Nanobody design review: an HTH luxR-type domain-containing protein

The target was an HTH luxR-type domain-containing protein from Anaerolineae, possibly a single domain of it.

Target sequence: MSNSKTDTKIQMKLHLTPRQRQCLHLTARGLTAKATALHLGISERMVRMHLEGARLRLTAGSTAQAIYLATKMGII

Starting nanobody, numbered sequentially along the chain: QVQLVESGGGLVQAGGSLRLSCAASGSISNVKVMGWYRQAPGKQRELVAAIVNGTDPIYADSVKGRFTISRDNAKNTVYLQMNSLKPGDTAVYYCNLRLRGRGEIFQYWGQGTQVTVSS

Predicted complex (target, then binder):
């Protein structure tokens, strides 16, 4: 039984890594994963990995939901 | 600091209703998102319903028309009215609050409340 579980005073900073933010931002502007990859100079696989990371950080079930929440919170 | 306390979970027959409450206390300002997520065993935590920027509720497709989120601004409390419950709604339900302070986003999770829907 952990006191930290009944006490939510420990705040967690919610932020995206620079790459997660870049990938999410470009996707929000309508770029495909391929176009995002070309723009950033990384592979499509890496773009998908960063988008998955952004979804996990935001607890979002889709990229569209991640974009919506990030925009409304002022993250992108 | 912010503390979240959930209540209202339990065991209910399919077709039944439950009302969840999440009371937020502490220094609460500039709330961006306040709502409910759920996690069933072996699955990722998913959004159920949230009030975004204090005004616009959003819902998971699977709960639209059955669940209603509402907020009592005076008590910093958010409610989830769950009607027409299905076995697939069985999960631990977590309250979540996201607020902006000093240019950062901070989030808080409750401890969770179990909802079990039997067929």
């Amino acid at each position: 039984m952990s006191n930290s579980k009944t006490d939510t005073k420990i705040q967690m900073k919610l932020h995206l890594t620079p790459r997660q933010r870049q990938c999410l931002h470009l996707t929000a502007r309508g770029l495909t994963a391929k176009a995002t990859a070309l723009h950033l100079g990384i592979s499509e696989r890496m773009v998908r990995m960063h988008l998955e990371g952004a979804r996990l950080r935001l607890t979002a079930g889709s990229t569209a939901q991640a974009i919506y929440l990030a925009t409304k919170m002022g993250i992108i | 600091q912010v503390q979240l306390v959930e209540s209202g979970g339990g065991l209910v027959q399919a077709g039944g209703s439950l009302r969840l409450s999440c009371a937020a206390s502490g220094s609460i300002s500039n709330v961006k998102v306040m709502g409910w997520y759920r996690q069933a065993p072996g699955k990722q935590r998913e959004l159920v319903a949230a009030i975004v920027n204090g005004t616009d509720p959003i819902y998971a497709d699977s709960v639209k028309g059955r669940f209603t989120i509402s907020r009592d601004n005076a008590k910093n409390t958010v409610y989830l009215q769950m009607n027409s419950l299905k076995p697939g709604d069985t999960a631990v339900y977590y309250c979540n609050l996201r607020l902006r302070g000093r240019g950062e986003i901070f989030q808080y999770w409750g401890q969770g409340t179990q909802v079990t829907v039997s067929s």

Nothing was measured in a laboratory, so all structures and outcomes here are computed predictions.

Variant 1. Tyrosine in place of Ile105, in the nanobody's CDR3, made predicted binding much weaker. The isoleucine had nestled against the target's Leu14, Met73 and Ile75 while its backbone hydrogen-bonded to that of Leu14. With tyrosine, the complex could not be modelled reliably. A rigid ring with a polar tip was probably a poor match for this hydrophobic patch, and the starting sequence remained the working design.

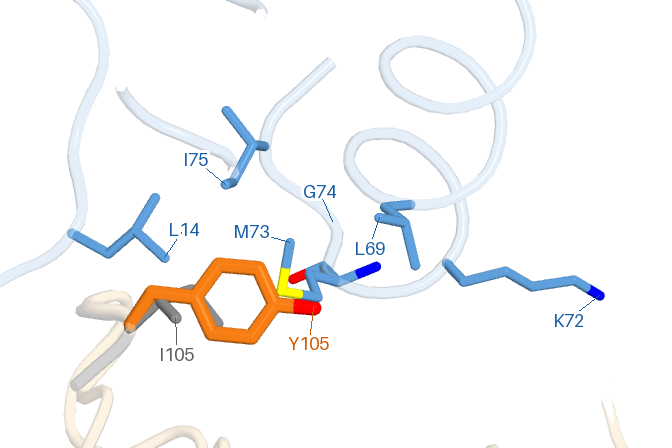
Tyrosine (orange) in place of Ile105 (gray), laid onto the earlier pose, with target residues including Leu14, Met73 and Ile75 in blue. Here and below, any dashes link polar atoms that lie close in one sampled model; the text follows the consensus of the predictions, so the two can differ.

Variant 2. Valine in place of Arg98, also in CDR3, was predicted to weaken binding. Arginine had lain against the target's Leu14 and Met73 and hydrogen-bonded to the backbone of Leu58. The variant yielded no dependable binding arrangement, plausibly because valine has neither the reach nor the hydrogen-bond donors to fill that role. Arg98 stayed.

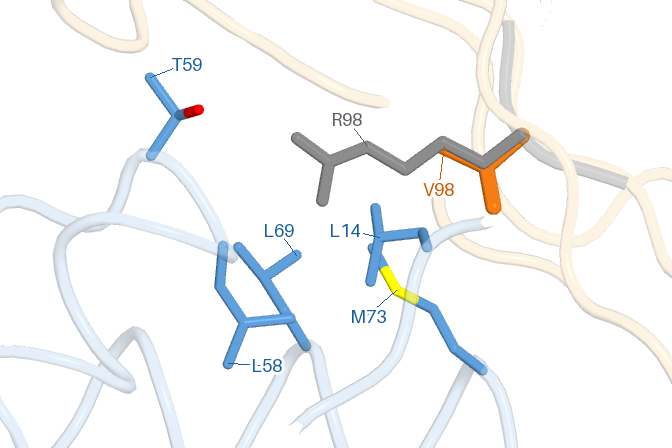
Valine in place of Arg98, near target Leu14, Leu58 and Met73.

Variant 3. With methionine in place of Val33, in CDR1, predicted binding was stronger. Valine had touched the target's Met73, whereas methionine met Leu69 on the same helix. The nanobody's framework Tyr37 also gained a hydrogen bond to the backbone of target Thr59, while its Lys32 drew back from Met73. The longer, flexible side chain may have seated the nanobody better against this nonpolar surface. This variant became the working design.

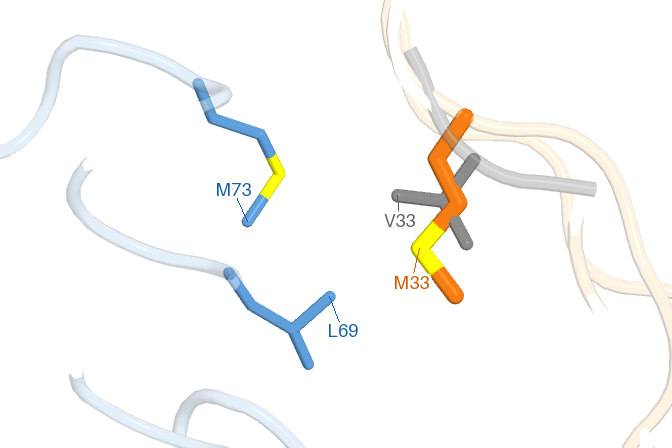
Methionine in place of Val33, with target Leu69 and Met73.

Variant 4. Serine in place of Phe106, in CDR3, weakened predicted binding. The phenyl ring had rested against Gln11 and Lys13 on a target strand, which serine only grazed. A new hydrogen bond from the nanobody's Arg100 to the backbone of target Gly74 did not make up the difference. The ring had probably been useful for covering the hydrocarbon stems of those two polar side chains, and it was kept.

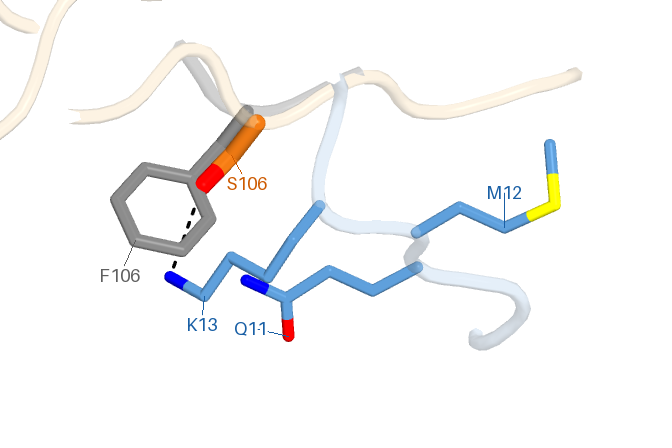
Serine in place of Phe106, beside target Gln11, Met12 and Lys13.

Variant 5. Isoleucine in place of Val52, in CDR2, left predicted binding about the same. Both side chains leaned on Tyr68 and Lys72 of the target helix. There seemed to be room for one more carbon on a branched side chain, but no benefit from it, so the working design kept valine.

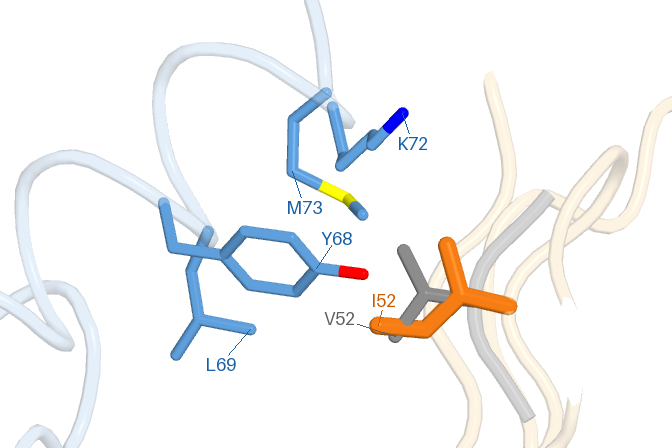
Isoleucine in place of Val52, near target Tyr68 and Lys72.

Variant 6. Threonine in place of Arg98 gave weaker predicted binding. It still touched the target's Met73 but lost both Leu14 and the hydrogen bond to Leu58. The nanobody's Arg45 came against target Thr59, while the contacts that Met33 and Tyr37 had gained in variant 3 disappeared. Like valine, threonine was presumably too short to span this site, and its hydroxyl did not stand in for arginine's polar tip. The replacement was dropped.

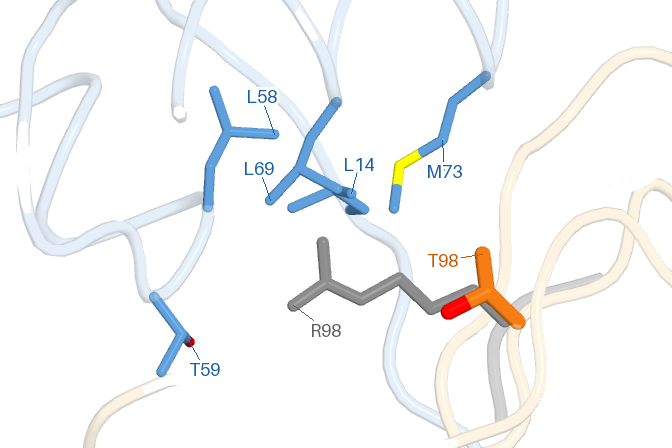
Threonine in place of Arg98, near target Leu14, Leu58 and Met73.

Variant 7. Methionine in place of Val52 was predicted to weaken binding greatly. It retained the target's Tyr68 and Lys72 and reached Leu69 as well, and the nanobody's Thr55 picked up Lys72. However, Met33 lost its own hold on Leu69, and the nanobody's Asn53 lost a hydrogen bond to the Lys72 backbone. The two methionines may have competed for the same space, so that one residue's added contact came at its neighbours' expense. Val52 was retained.

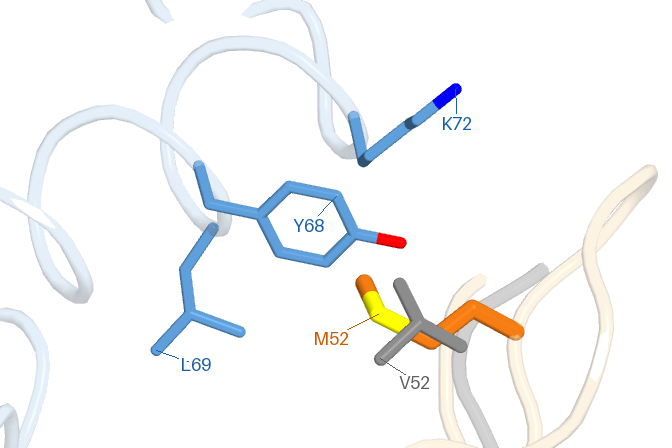
Methionine in place of Val52, with target Tyr68, Leu69 and Lys72.

Variant 8. Tyrosine in place of Phe106 made no appreciable difference to predicted binding. Its ring lay against the target's Gln11 and Lys13 just as phenylalanine's had. This suggested that the aromatic surface mattered and the added hydroxyl was merely tolerated. The working design was unchanged.

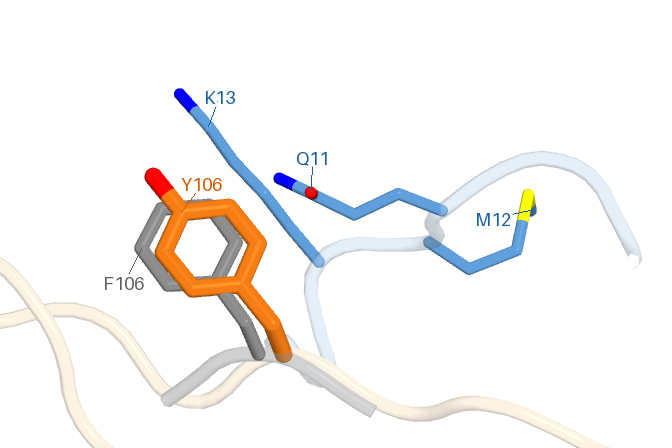
Tyrosine in place of Phe106, beside target Gln11 and Lys13.

Variant 9. With threonine in place of Ile105 and valine in place of Phe106, predicted binding was much weaker. No trustworthy model of the complex emerged. The pair put a smaller, polar residue where isoleucine had met the target's Leu14, Met73 and Ile75, and removed the ring that had covered Gln11 and Lys13. Either change could have been harmful, and neither was carried forward.

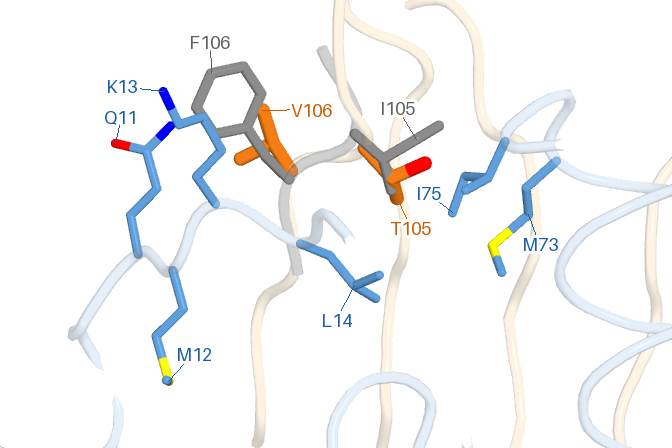
Threonine in place of Ile105 and valine in place of Phe106, laid onto the earlier pose near target Gln11, Lys13, Leu14 and Met73.

Variant 10. Isoleucine in place of Arg98, together with valine in place of Ile105, was predicted to weaken binding. Ile98 kept only the target's Met73, giving up Leu14 and the bond to Leu58. Val105 preserved the backbone pairing and the contacts with Leu14 and Met73, but fell short of Ile75. Elsewhere on the nanobody, Arg45 and Arg100 gained contacts while Tyr37 and Asn53 lost hydrogen bonds. Shortening both side chains probably left the hydrophobic patch less well covered, though their shares could not be separated. Both replacements were set aside.

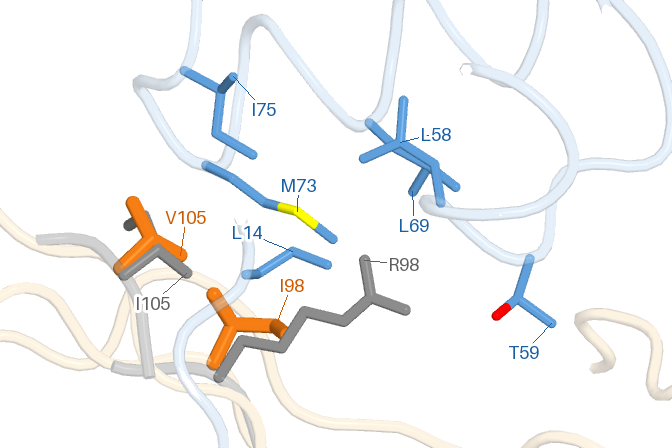
Isoleucine in place of Arg98 and valine in place of Ile105, near target Leu14, Leu58, Met73 and Ile75.

Variant 11. Predicted binding was weaker with methionine in place of Ile105 and threonine in place of Phe106. Met105 held the backbone pairing and touched the target's Leu14 and Met73 but, like valine, missed Ile75. Thr106 still met Gln11 and Lys13, though with a much smaller side chain. The nanobody's Lys32 and Gln107 gained contact with target Met73 and Met12, respectively. The loss could have come from isoleucine's shape, the missing ring or both, and the working design stood.

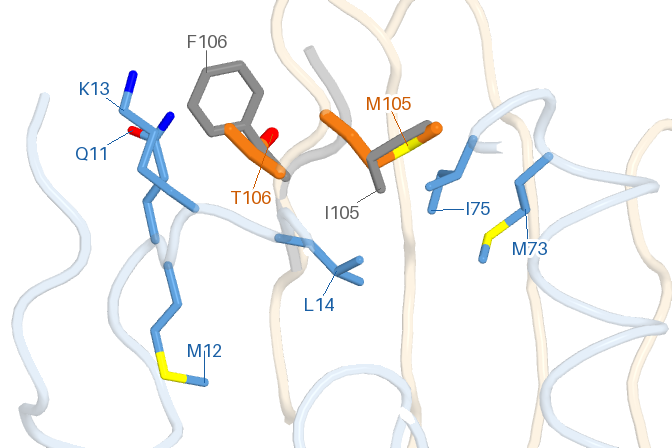
Methionine in place of Ile105 and threonine in place of Phe106, near target Gln11, Lys13, Leu14 and Ile75.

Variant 12. Aspartate in place of Lys32, in CDR1, weakened predicted binding sharply. Lysine had only brushed the target's Lys72 and Met73, and aspartate brushed Met73 alone, so the direct contacts explained little. The nanobody's Met33 and Val52, however, lost target Leu69 and Tyr68, respectively. A short, negatively charged side chain may have disturbed how the neighbouring loops sat against the helix, even with a target lysine nearby. Lys32 stayed.

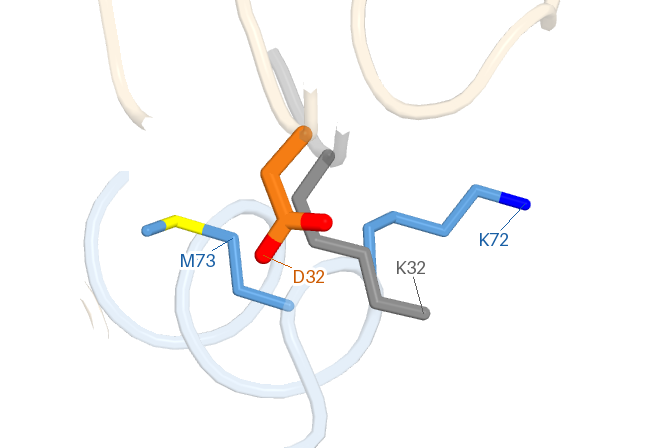
Aspartate in place of Lys32, near target Lys72 and Met73.

Variant 13. Tyrosine in place of Val52 gave much weaker predicted binding. Where valine had fitted against the target's Tyr68 and Lys72, the variant could not be placed with any confidence. Taken with the isoleucine and methionine results, this suggested a space that accepted compact, branched side chains but not longer or bulkier ones. The replacement was discarded.

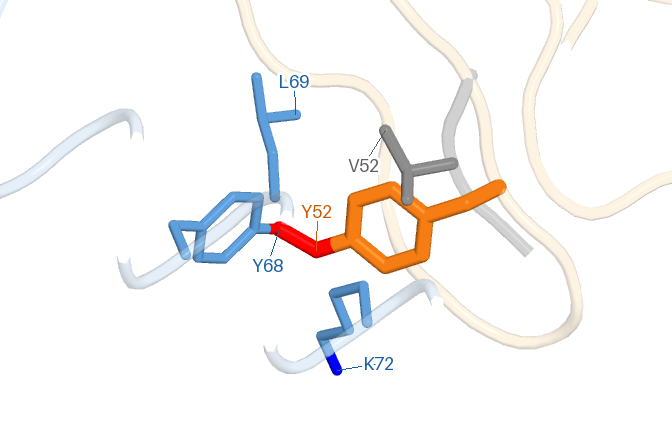
Tyrosine in place of Val52, near target Tyr68, Leu69 and Lys72.

Variant 14. Tryptophan in place of Phe106 and asparagine in place of Tyr108, both in CDR3, were together predicted to strengthen binding. The larger ring kept the target's Gln11 and Lys13 and added Met12. Tyr108 had engaged Gln11 in the starting design but had no consistent partner in the working design, whereas asparagine sat against Gln11 and hydrogen-bonded to it. The nanobody's Asn53 lost its bond to target Lys72. Broader coverage of the strand, a good pairing of two amide-bearing residues, or both could have accounted for the gain. This variant became the working design.

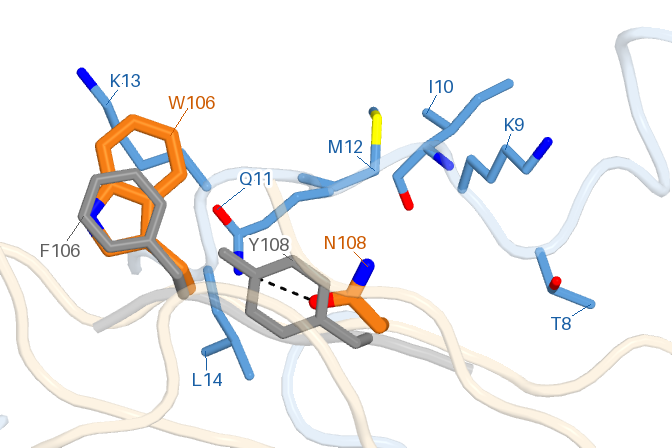
Tryptophan in place of Phe106 and asparagine in place of Tyr108, alongside target Gln11, Met12 and Lys13.

Variant 15. Alanine in place of Gln107, in CDR3, made predicted binding much weaker. Like glutamine, it paired backbone to backbone with the target's Met12 and touched Leu14, so the local contacts did not explain the result. The nanobody as a whole shifted on the target, hinting that the glutamine side chain had helped set its orientation. Gln107 was kept.

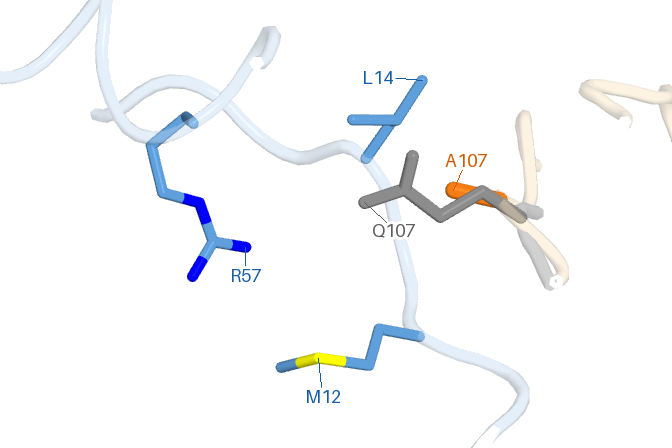
Alanine in place of Gln107, near target Met12, Leu14 and Arg57.

Variant 16. Aspartate in place of Ile58, in CDR2, combined with lysine in place of Arg98, was predicted to weaken binding greatly. Asp58 stayed against the target's Tyr68 and added a hydrogen bond to it. Lys98 preserved arginine's contacts with Leu14 and Met73 but not its bond to the Leu58 backbone. The nanobody shifted, gaining a few scattered contacts, while its Val52 left Tyr68, its Tyr37 lost the bond to Thr59 and its Leu47 traded side-chain contact with Gln65 for a backbone hydrogen bond. A charge against the aromatic ring or the loss of arginine's branched tip could each have been responsible. Neither replacement was adopted.

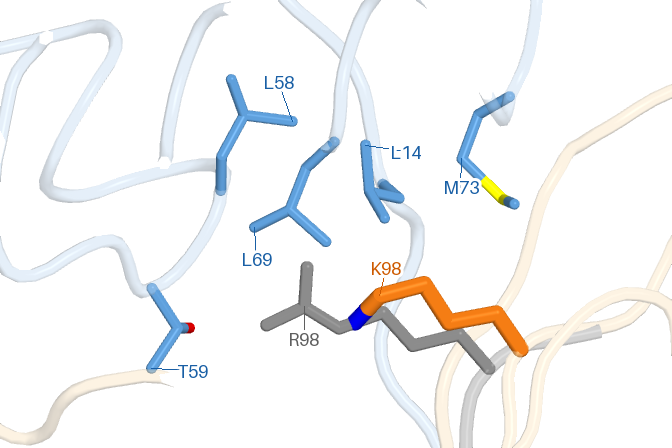
Lysine in place of Arg98, near target Leu14, Leu58 and Met73.

Variant 17. With tyrosine in place of Trp106, predicted binding was essentially unchanged. Tyrosine covered the target's Gln11 and Lys13 and gave up Met12 at no evident cost. Since tyrosine had also matched phenylalanine, the three rings looked broadly interchangeable. That pointed to Asn108 as the likelier source of the gain in variant 14, although it was never tried alone. The working design kept tryptophan.

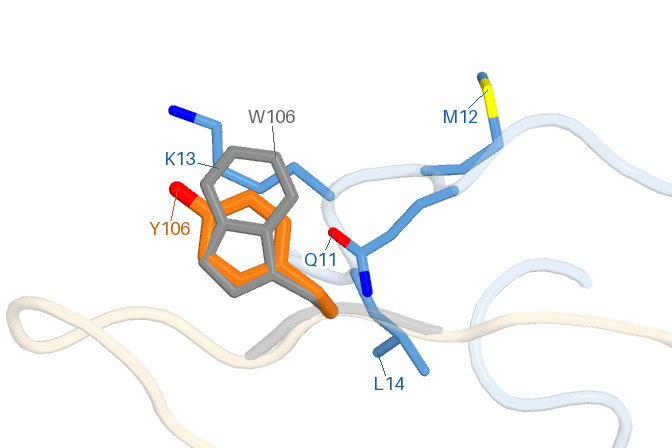
Tyrosine in place of Trp106, beside target Gln11, Met12 and Lys13.

Variant 18. Alanine in place of Asn53, in CDR2, had little effect on predicted binding. Asparagine by then only skimmed the target's Lys72, and alanine made no lasting contact. The nanobody's Gln111 gained target Lys9, while its Tyr37 lost the hydrogen bond to Thr59. Position 53 appeared peripheral, and the replacement was not carried forward.

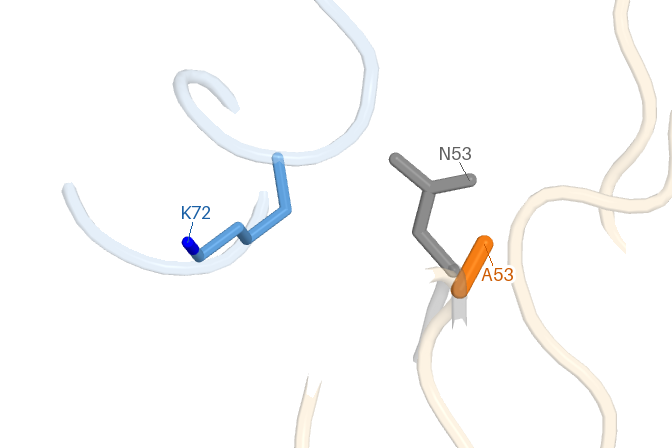
Alanine in place of Asn53, near target Lys72.

The best design overall was variant 14, which differed from the start by Met33, Trp106 and Asn108. Its predicted binding was much stronger than that of the starting nanobody, although the modelled interface carried only moderate confidence.

Final sequence: QVQLVESGGGLVQAGGSLRLSCAASGSISNVKMMGWYRQAPGKQRELVAAIVNGTDPIYADSVKGRFTISRDNAKNTVYLQMNSLKPGDTAVYYCNLRLRGRGEIWQNWGQGTQVTVSS

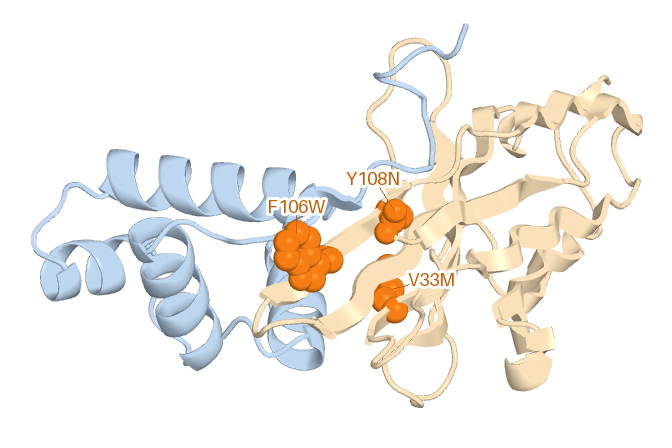
The whole final complex, with the target in pale blue, the nanobody in pale orange and the side chains that differ from the start as orange spheres.

For this target, the predictions favored a CDR3 that paired its backbone with target Met12 and Leu14 and covered the hydrophobic patch of Leu14, Met73 and Ile75. Isoleucine at nanobody position 105 reached all three patch residues, and arginine at 98 combined reach across the patch with a hydrogen bond to target Leu58. Every variant that replaced either had weaker predicted binding. Along the target strand, the preference was for an aromatic ring at nanobody position 106, glutamine over alanine at 107 and probably asparagine at 108, facing target Gln11.

Against the target helix bearing Tyr68, Leu69 and Lys72, the predictions favored methionine at nanobody position 33 and valine or isoleucine at 52, with Lys32 retained and, less certainly, Ile58. Framework Tyr37, Leu47 and Trp109 met target Thr59 or Gln65 but were never varied, while position 53 tolerated alanine. The replacements to avoid, by these predictions, were long or bulky side chains at 52, short ones at 98, tyrosine at 105, loss of the ring at 106 and aspartate at 32.